The target was a bacterial HIT domain-containing protein.

Target sequence: MNSDFYCDSILSGRVPFVTIAESSGVLAFEHTQPTWEIHIVVIPKQHVRQLIEVQDAALFGEIFTLMSGIIMDRGFAETNYKIITNGGSYQSTQHLHFHLVSGKPLDPGNPAQSGEMMV

Starting minibinder sequence: KTYTKKEASKVMAKGLKNKGDPAKLAKAAKKMMKVLASISIKDAREVNRKNKEASELLLGQLLKSQ

Here is the predicted structure of the unmutated complex.
Amino acid sequence: MNSDFYCDSILSGRVPFVTIAESSGVLAFEHTQPTWEIHIVVIPKQHVRQLIEVQDAALFGEIFTLMSGIIMDRGFAETNYKIITNGGSYQSTQHLHFHLVSGKPLDPGNPAQSGEMMV
Amino acid sequence: KTYTKKEASKVMAKGLKNKGDPAKLAKAAKKMMKVLASISIKDAREVNRKNKEASELLLGQLLKSQ
Repeated sequence: MNSDFYCDSILSGRVPFVTIAESSGVLAFEHTQPTWEIHIVVIPKQHVRQLIEVQDAALFGEIFTLMSGIIMDRGFAETNYKIITNGGSYQSTQHLHFHLVSGKPLDPGNPAQSGEMMV
Repeated sequence: KTYTKKEASKVMAKGLKNKGDPAKLAKAAKKMMKVLASISIKDAREVNRKNKEASELLLGQLLKSQ
């Protein structure tokens, strides 16, 4: 019934992951089946289901500050990056999450990776 | 049903055998999570540490539809 594996498996520590960056309220970790050459998953530690449910703008500030730091530290501003968050019917897990990606898509036939379907 | 650490480790190793078959791997990942959820966090960490490749496949399966 609980579909929030970010809380139940990741934040709980039940399933291990490689941390990329972390702040008091935000965790960024490595995707282990990446769809881009660099694929980082970024989540609030709070159980916030959807983008539209965020009530405190400071949380958005913390999320984007962490991602901006990664982009600067890793040099993605000099190459490329996308920040993606899936909402509505595109969102399968009800825990707000962002994809910070860089480099070439690993499955170029996938519309989500080609850029033609993403706005 | 509860599982021992040894039984959990067995499930992880067995699930890894499916890494070449997406449908079987997705099914195996569900069982891996069921088993890992039935033991303590400390034991889950140890099982995952001893089964690193299976744990990475499991995480990838959990993330795949995101």

All structures and changes in binding described here were computed, not measured.

The first variant, Leu36 to Met with Leu57 to Phe, was expected to bind more weakly than the starting design. Binder Leu36 had rested against target Arg14 and hydrogen-bonded to it through the backbone, while Leu57 only grazed target Gln33. The variant could not be placed reliably on the target, leaving the cause unclear.

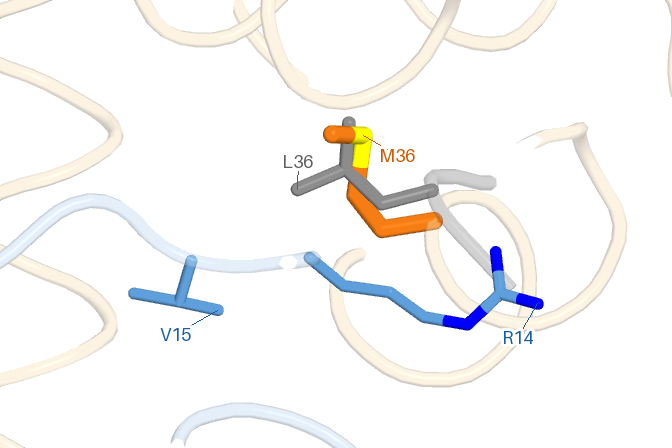
Leu36 to Met, with the old side chain in gray, the new one in orange, and target Arg14 and Val15 in blue. These views use one predicted model apiece and draw its polar contacts as dashes; the text counts only contacts that most of the models share.

With Ile39 to Thr, Leu59 to His and Gly60 to Ser in place, the binder was predicted to underperform the starting design. Ile39 and Gly60 had made backbone hydrogen bonds to target Arg14 and Thr32, respectively, and Leu59 had packed against target Val15, Phe17 and Thr32. No dependable pose emerged, but polar histidine may have suited that largely nonpolar patch poorly.

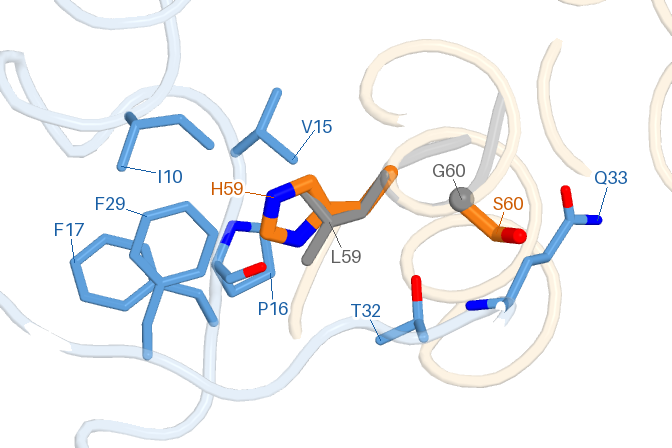
Leu59 to His and Gly60 to Ser, overlaid on the earlier pose near target Val15, Phe17 and Thr32.

For Arg45 to Met, Leu59 to Arg and Leu62 to Tyr, the computed outcome was negative for binding. Arg45 had only brushed target Ser12 and Gly13, whereas Leu62 had leaned on target Phe5. Burying a charge at binder position 59 was a plausible cost, although the new pose was uncertain.

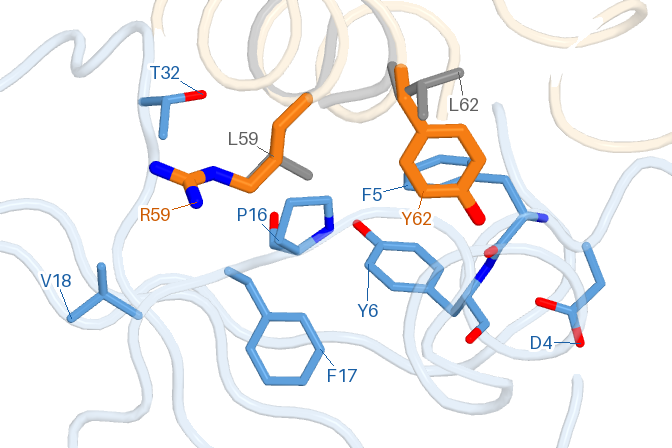
Leu59 to Arg and Leu62 to Tyr, overlaid on the earlier pose near target Phe5, Phe17 and Thr32.

The predicted affinity of the variant carrying Leu25 to Ile and Met33 to Phe came out behind that of the start. Leu25 had scarcely reached target Gln33, while Met33 had packed against target Val15. A rigid ring might have fitted less easily than flexible methionine, but no reliable structure showed this.

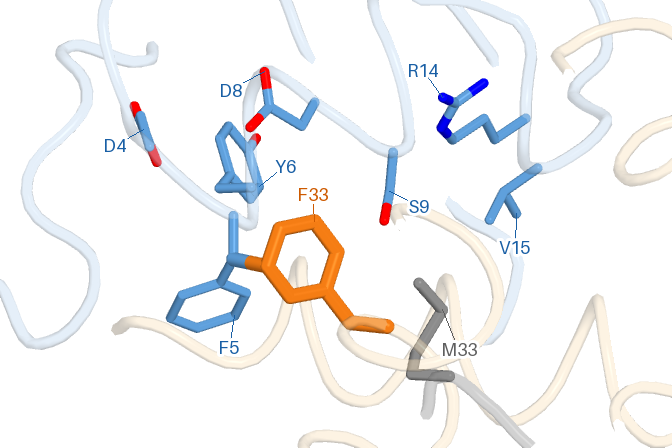
Met33 to Phe, near target Phe5, Arg14 and Val15.

Modelled binding after Leu59 to Val, Leu62 to Tyr and Leu63 to Tyr was worse than that of the start. These leucines had formed a nonpolar face on the binder's fourth helix, with Leu63 nestled among target Phe5, Tyr6, Phe29, His31 and Val41. The pose was unresolved; shrinking one side chain and enlarging two may have spoiled the fit.

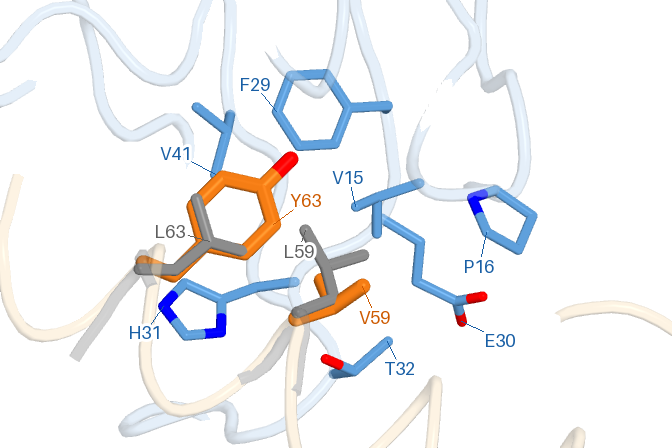
Leu63 to Tyr and Leu59 to Val, overlaid on the earlier pose near target Val15, Phe29 and His31.

The predicted effect of Leu57 to Phe, Leu59 to Ile and Ser65 to Asp was much stronger binding, and this became the best design so far. The binder shifted on the target. Phe57 packed against target Gln33, which leucine had only grazed, and Ile59 lay against target Phe5, Val15 and Pro16. Binder Met33 moved from target Val15 to Phe5, and binder Gln61 lost its hydrogen bond to target Gln33.

In the binder's tail, Ser65 had offered a backbone hydrogen bond to target Ser92. Asp65 hydrogen-bonded to target Asn86, His97 and His99 and to the backbones of Ser92 and Val119. A carboxylate suits such a cluster of potential hydrogen-bond donors, although its share of the gain could not be separated from the other edits.

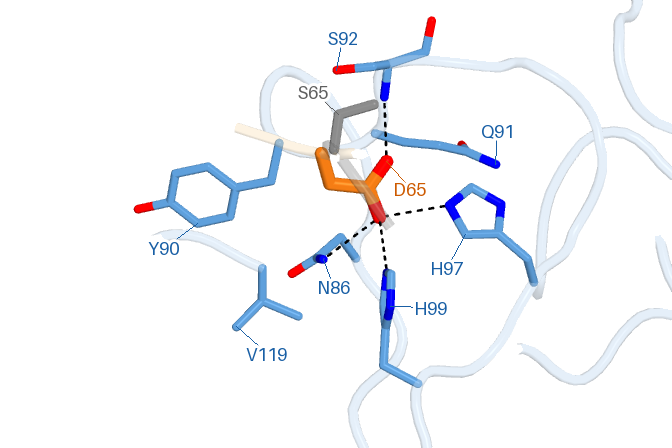
Ser65 to Asp near target Asn86, Ser92, His97 and His99, with the old binder overlaid on the new pose.

Lys19 to Leu with Leu62 to Tyr was expected to weaken binding greatly relative to that design. Lys19, in a loop, had no lasting target contact. Leu62 had packed against target Phe5 and made a backbone hydrogen bond to target Thr93. Tyrosine may have been too bulky there, but the variant had no trustworthy pose.

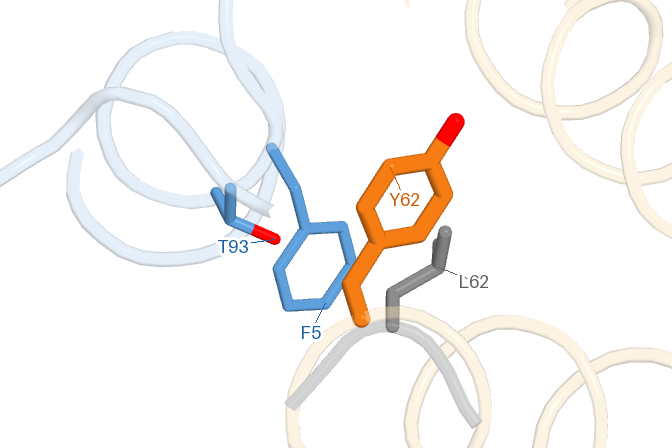
Leu62 to Tyr, near target Phe5 and Thr93.

With Ile41 to Val and Ala44 to Leu in place, the modelled binder fell far short of the best design so far. Both original residues, on the third helix, had packed against target Arg14. The new arrangement was uncertain, but trimming one and enlarging the other may have distorted the surface on which the arginine lay.

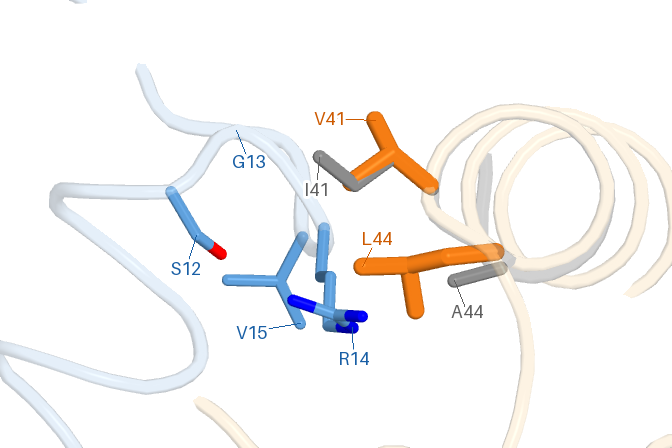
Ile41 to Val and Ala44 to Leu, overlaid on the earlier pose near target Gly13 and Arg14.

For Glu56 to Tyr with Leu62 to Ile, the computed outcome was strongly negative. Tyr56 kept the backbone hydrogen bond to target Thr32 and added packing against target Pro16 and Thr32, and binder Gln61 regained its bond to target Gln33. Ile62 still touched target Phe5 but lost the backbone bond to Thr93. These contacts did not readily explain so large a decline.

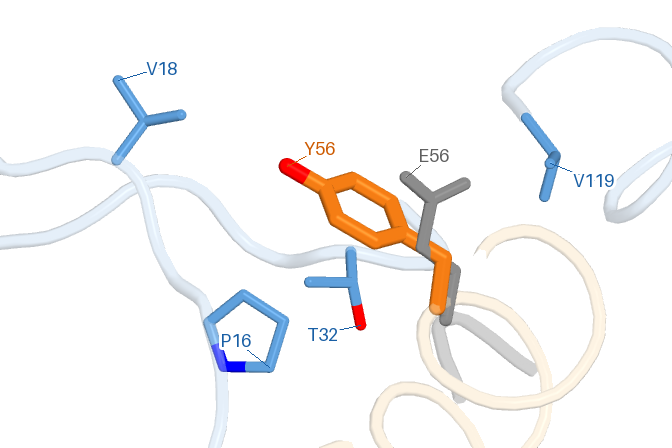
Glu56 to Tyr, near target Pro16 and Thr32.

The predicted affinity of the variant with Leu36 to Met and Ile39 to Met came out far ahead, and both edits were carried forward. Both positions kept their backbone hydrogen bonds to target Arg14, and Met36 added packing against target Val15, perhaps through its longer reach. Met36 had earlier appeared in a losing variant, so the gain may have depended on Met39 or the shifted pose.

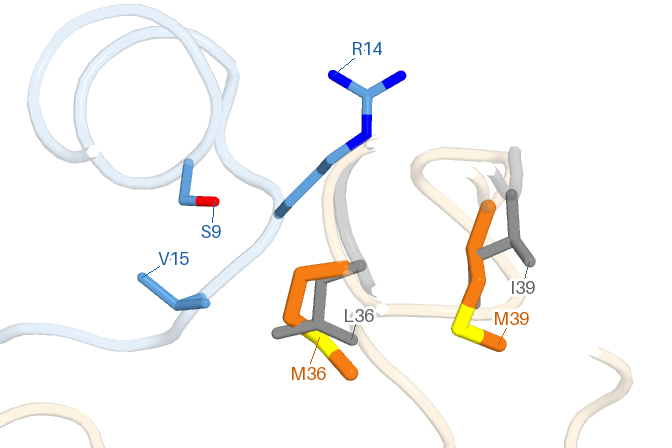
Leu36 to Met and Ile39 to Met, near target Ser9, Arg14 and Val15.

Modelled binding after Ile59 to Leu and Leu63 to Thr was far worse than that of the new best design. Ile59 had contacted target Phe5, Val15 and Pro16, and Leu63 the rings of target Phe5, Tyr6, Phe29 and His31. Small, polar threonine probably filled that aromatic pocket poorly, though the pose was unsettled and the return to Leu59 may also have mattered.

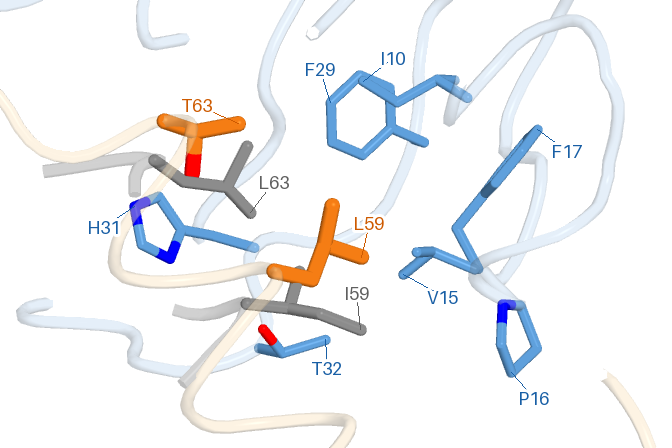
Leu63 to Thr and Ile59 to Leu, near target Val15, Pro16, Phe29 and His31.

The expected effect of Met39 to Arg with Phe57 to Tyr was much weaker binding. Met39 had bonded through its backbone to target Arg14, and Phe57 had lain against target Gln33. The variant could not be positioned with confidence; repulsion between the two arginines was one possible reason.

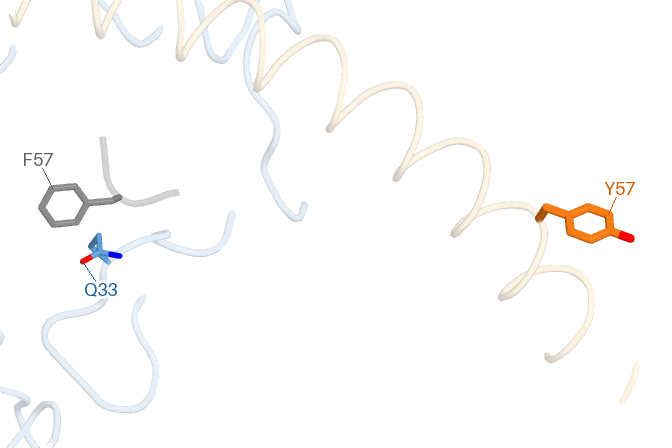
Phe57 to Tyr, overlaid on the earlier pose beside target Gln33.

Asp65 to Tyr with Gln66 to Asp was expected to weaken binding sharply. Tyr65 gave up the aspartate's hydrogen-bond network and only skimmed target Asn86 and Gln113. Gln66 had contacted target Tyr90 and Ser92, whereas Asp66 bonded to target Asn86, Ser92, Thr93 and His97, but not His99. A carboxylate one position along apparently could not make up for the loss.

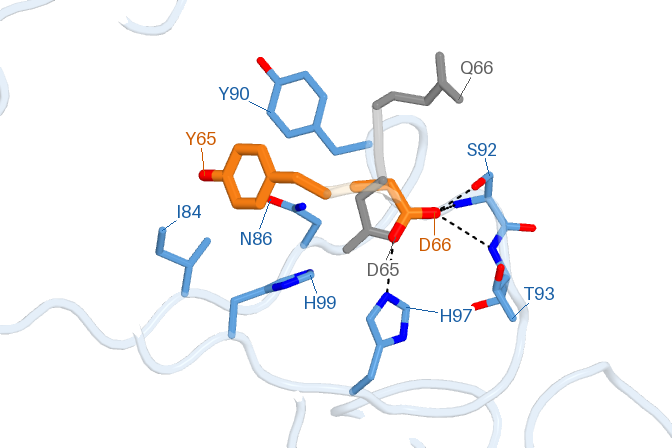
Gln66 to Asp and Asp65 to Tyr, near target Asn86, Ser92, His97 and His99.

With Leu62 to Val and Leu63 to Arg in place, the binder was predicted to trail the best design so far by a wide margin. Both leucines had packed against target Phe5, with Leu63 in the aromatic pocket. No firm pose was found, but valine would have shortened the reach, and arginine would have brought charge into largely nonpolar surroundings.

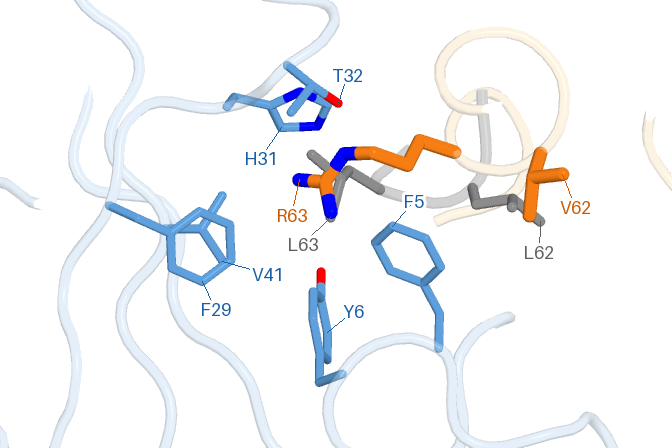
Leu63 to Arg and Leu62 to Val, near target Phe5, Tyr6, Phe29 and His31.

For Ala44 to Trp with Glu56 to Ser, the computed outcome was heavily negative. Ala44 had sat against target Arg14, and Glu56 had bonded to target Thr32 through its backbone. Serine could in principle keep that bond, making tryptophan's bulk the likelier problem, though the complex was too uncertain to tell.

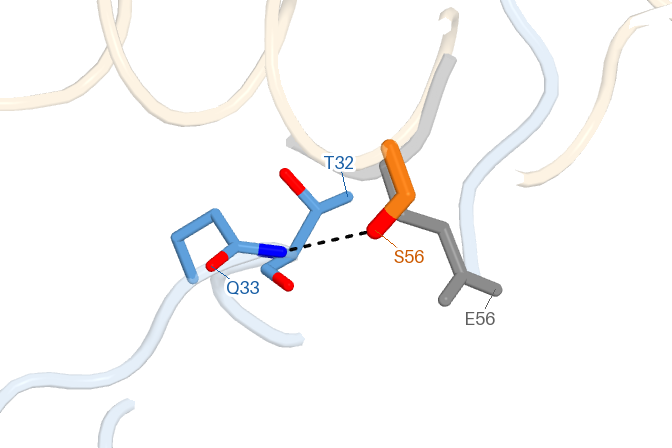
Glu56 to Ser, near target Thr32 and Gln33.

The predicted affinity of the variant with Phe57 to Gln and Gly60 to His came out far behind. Phe57 had covered target Gln33, and the backbone of Gly60 had approached closely enough to hydrogen-bond to target Thr32. There may have been no room for histidine, but the new contacts could not be established.

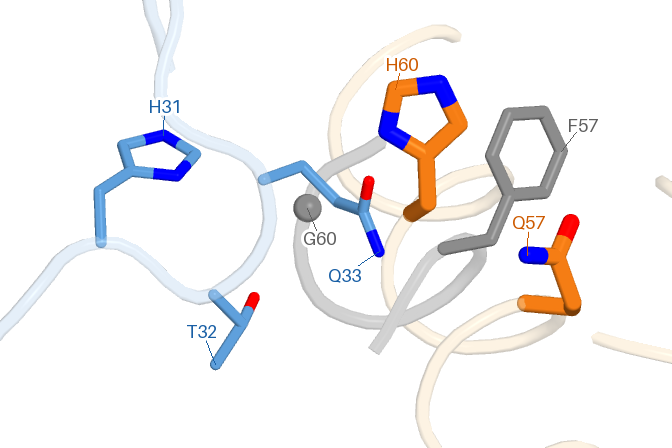
Gly60 to His and Phe57 to Gln, near target His31, Thr32 and Gln33.

Modelled binding after Glu56 to Lys and Lys64 to Tyr was better than that of the best design so far, and both edits were kept. Lys56 retained the backbone bond to target Thr32 and also packed against it. Lys64 had made only a backbone bond to target Ser92. Tyr64 preserved this, packed against target His31, Gln33, Thr35, Met118 and Val119, and hydrogen-bonded to the Gln33 backbone. A ring tipped with a hydroxyl seemed well matched to this mixed surface, although neither edit was tested alone.

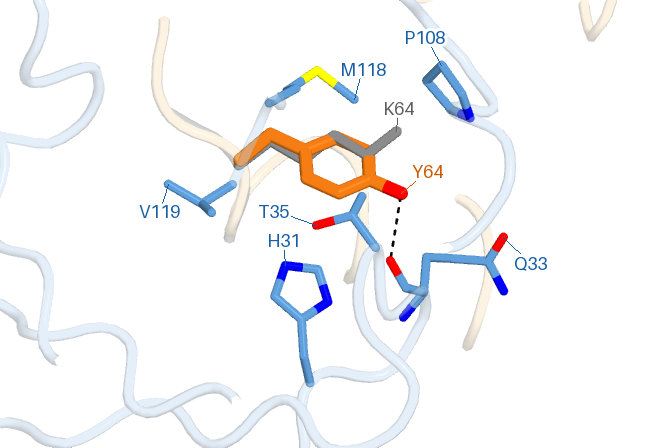
Lys64 to Tyr, near target His31, Gln33, Thr35, Met118 and Val119.

The predicted effect of Gly60 to Asn with Tyr64 to Pro was much weaker binding. Proline removed the aromatic ring that had spanned target His31 and Met118 and would have constrained the binder's tail, while asparagine may have crowded the close approach to target Thr32. Without a credible pose, both explanations remained tentative.

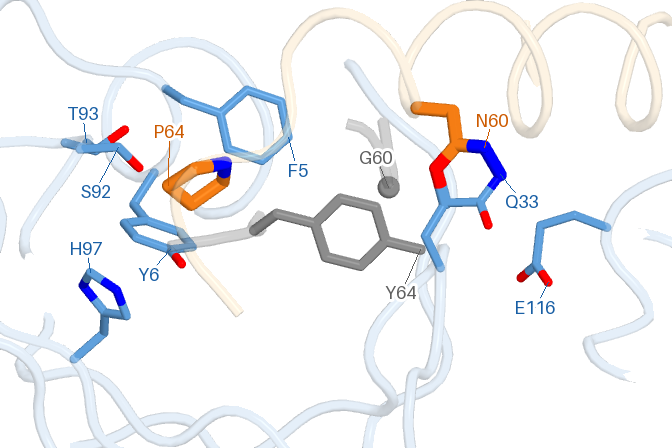
Tyr64 to Pro and Gly60 to Asn, near target Gln33, Ser92 and Thr93.

Phe57 to Asp with Asp65 to Glu was expected to weaken binding greatly. Asp57 exchanged packing against target Gln33 for a hydrogen bond. Glu65 still bonded to target Asn86, Ser92, His97 and His99 but lost the backbone link to Val119, and binder Tyr64 lost its contacts with target His31 and Gln33. Keeping the charge at position 65 was apparently not enough when the nearby packing loosened.

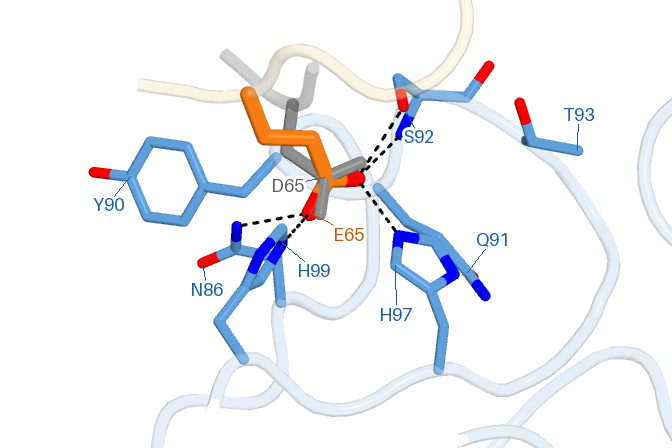
Asp65 to Glu, near target Asn86, Ser92, His97 and His99.

The best design overall carried Leu36 to Met, Ile39 to Met, Glu56 to Lys, Leu57 to Phe, Leu59 to Ile, Lys64 to Tyr and Ser65 to Asp. It was predicted to bind far better than the start, with a confidently modelled interface.

Final sequence: KTYTKKEASKVMAKGLKNKGDPAKLAKAAKKMMKVMASMSIKDAREVNRKNKEASKFLIGQLLYDQ

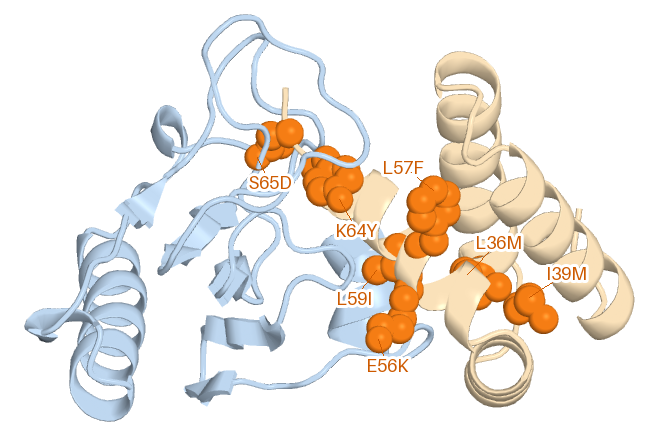
The final complex, with the target in pale blue, the binder in pale orange and side chains that differ from the start as orange spheres.

The predictions favored an aliphatic face on the binder's fourth helix: Ile59 against target Phe5, Val15 and Pro16, Leu62 against target Phe5, and Leu63 in the aromatic pocket. Alongside these, they favored Phe57 over target Gln33 and glycine at position 60 beside target Thr32. In the tail, the preferred designs had an aromatic Tyr64 bridging target loops and a short, acidic Asp65 facing target Asn86, His97 and His99. Around target Arg14, they combined backbone hydrogen bonds from binder Met36 and Met39 with packing from Ile41 and a small Ala44.

The predictions disfavored variants with polar or charged side chains at binder positions 59 and 63, added bulk at 44 or 60, replacements for Leu62, or a relocated or lengthened acid at 65. Because every variant combined edits, these preferences were better supported for the combinations than for any single residue.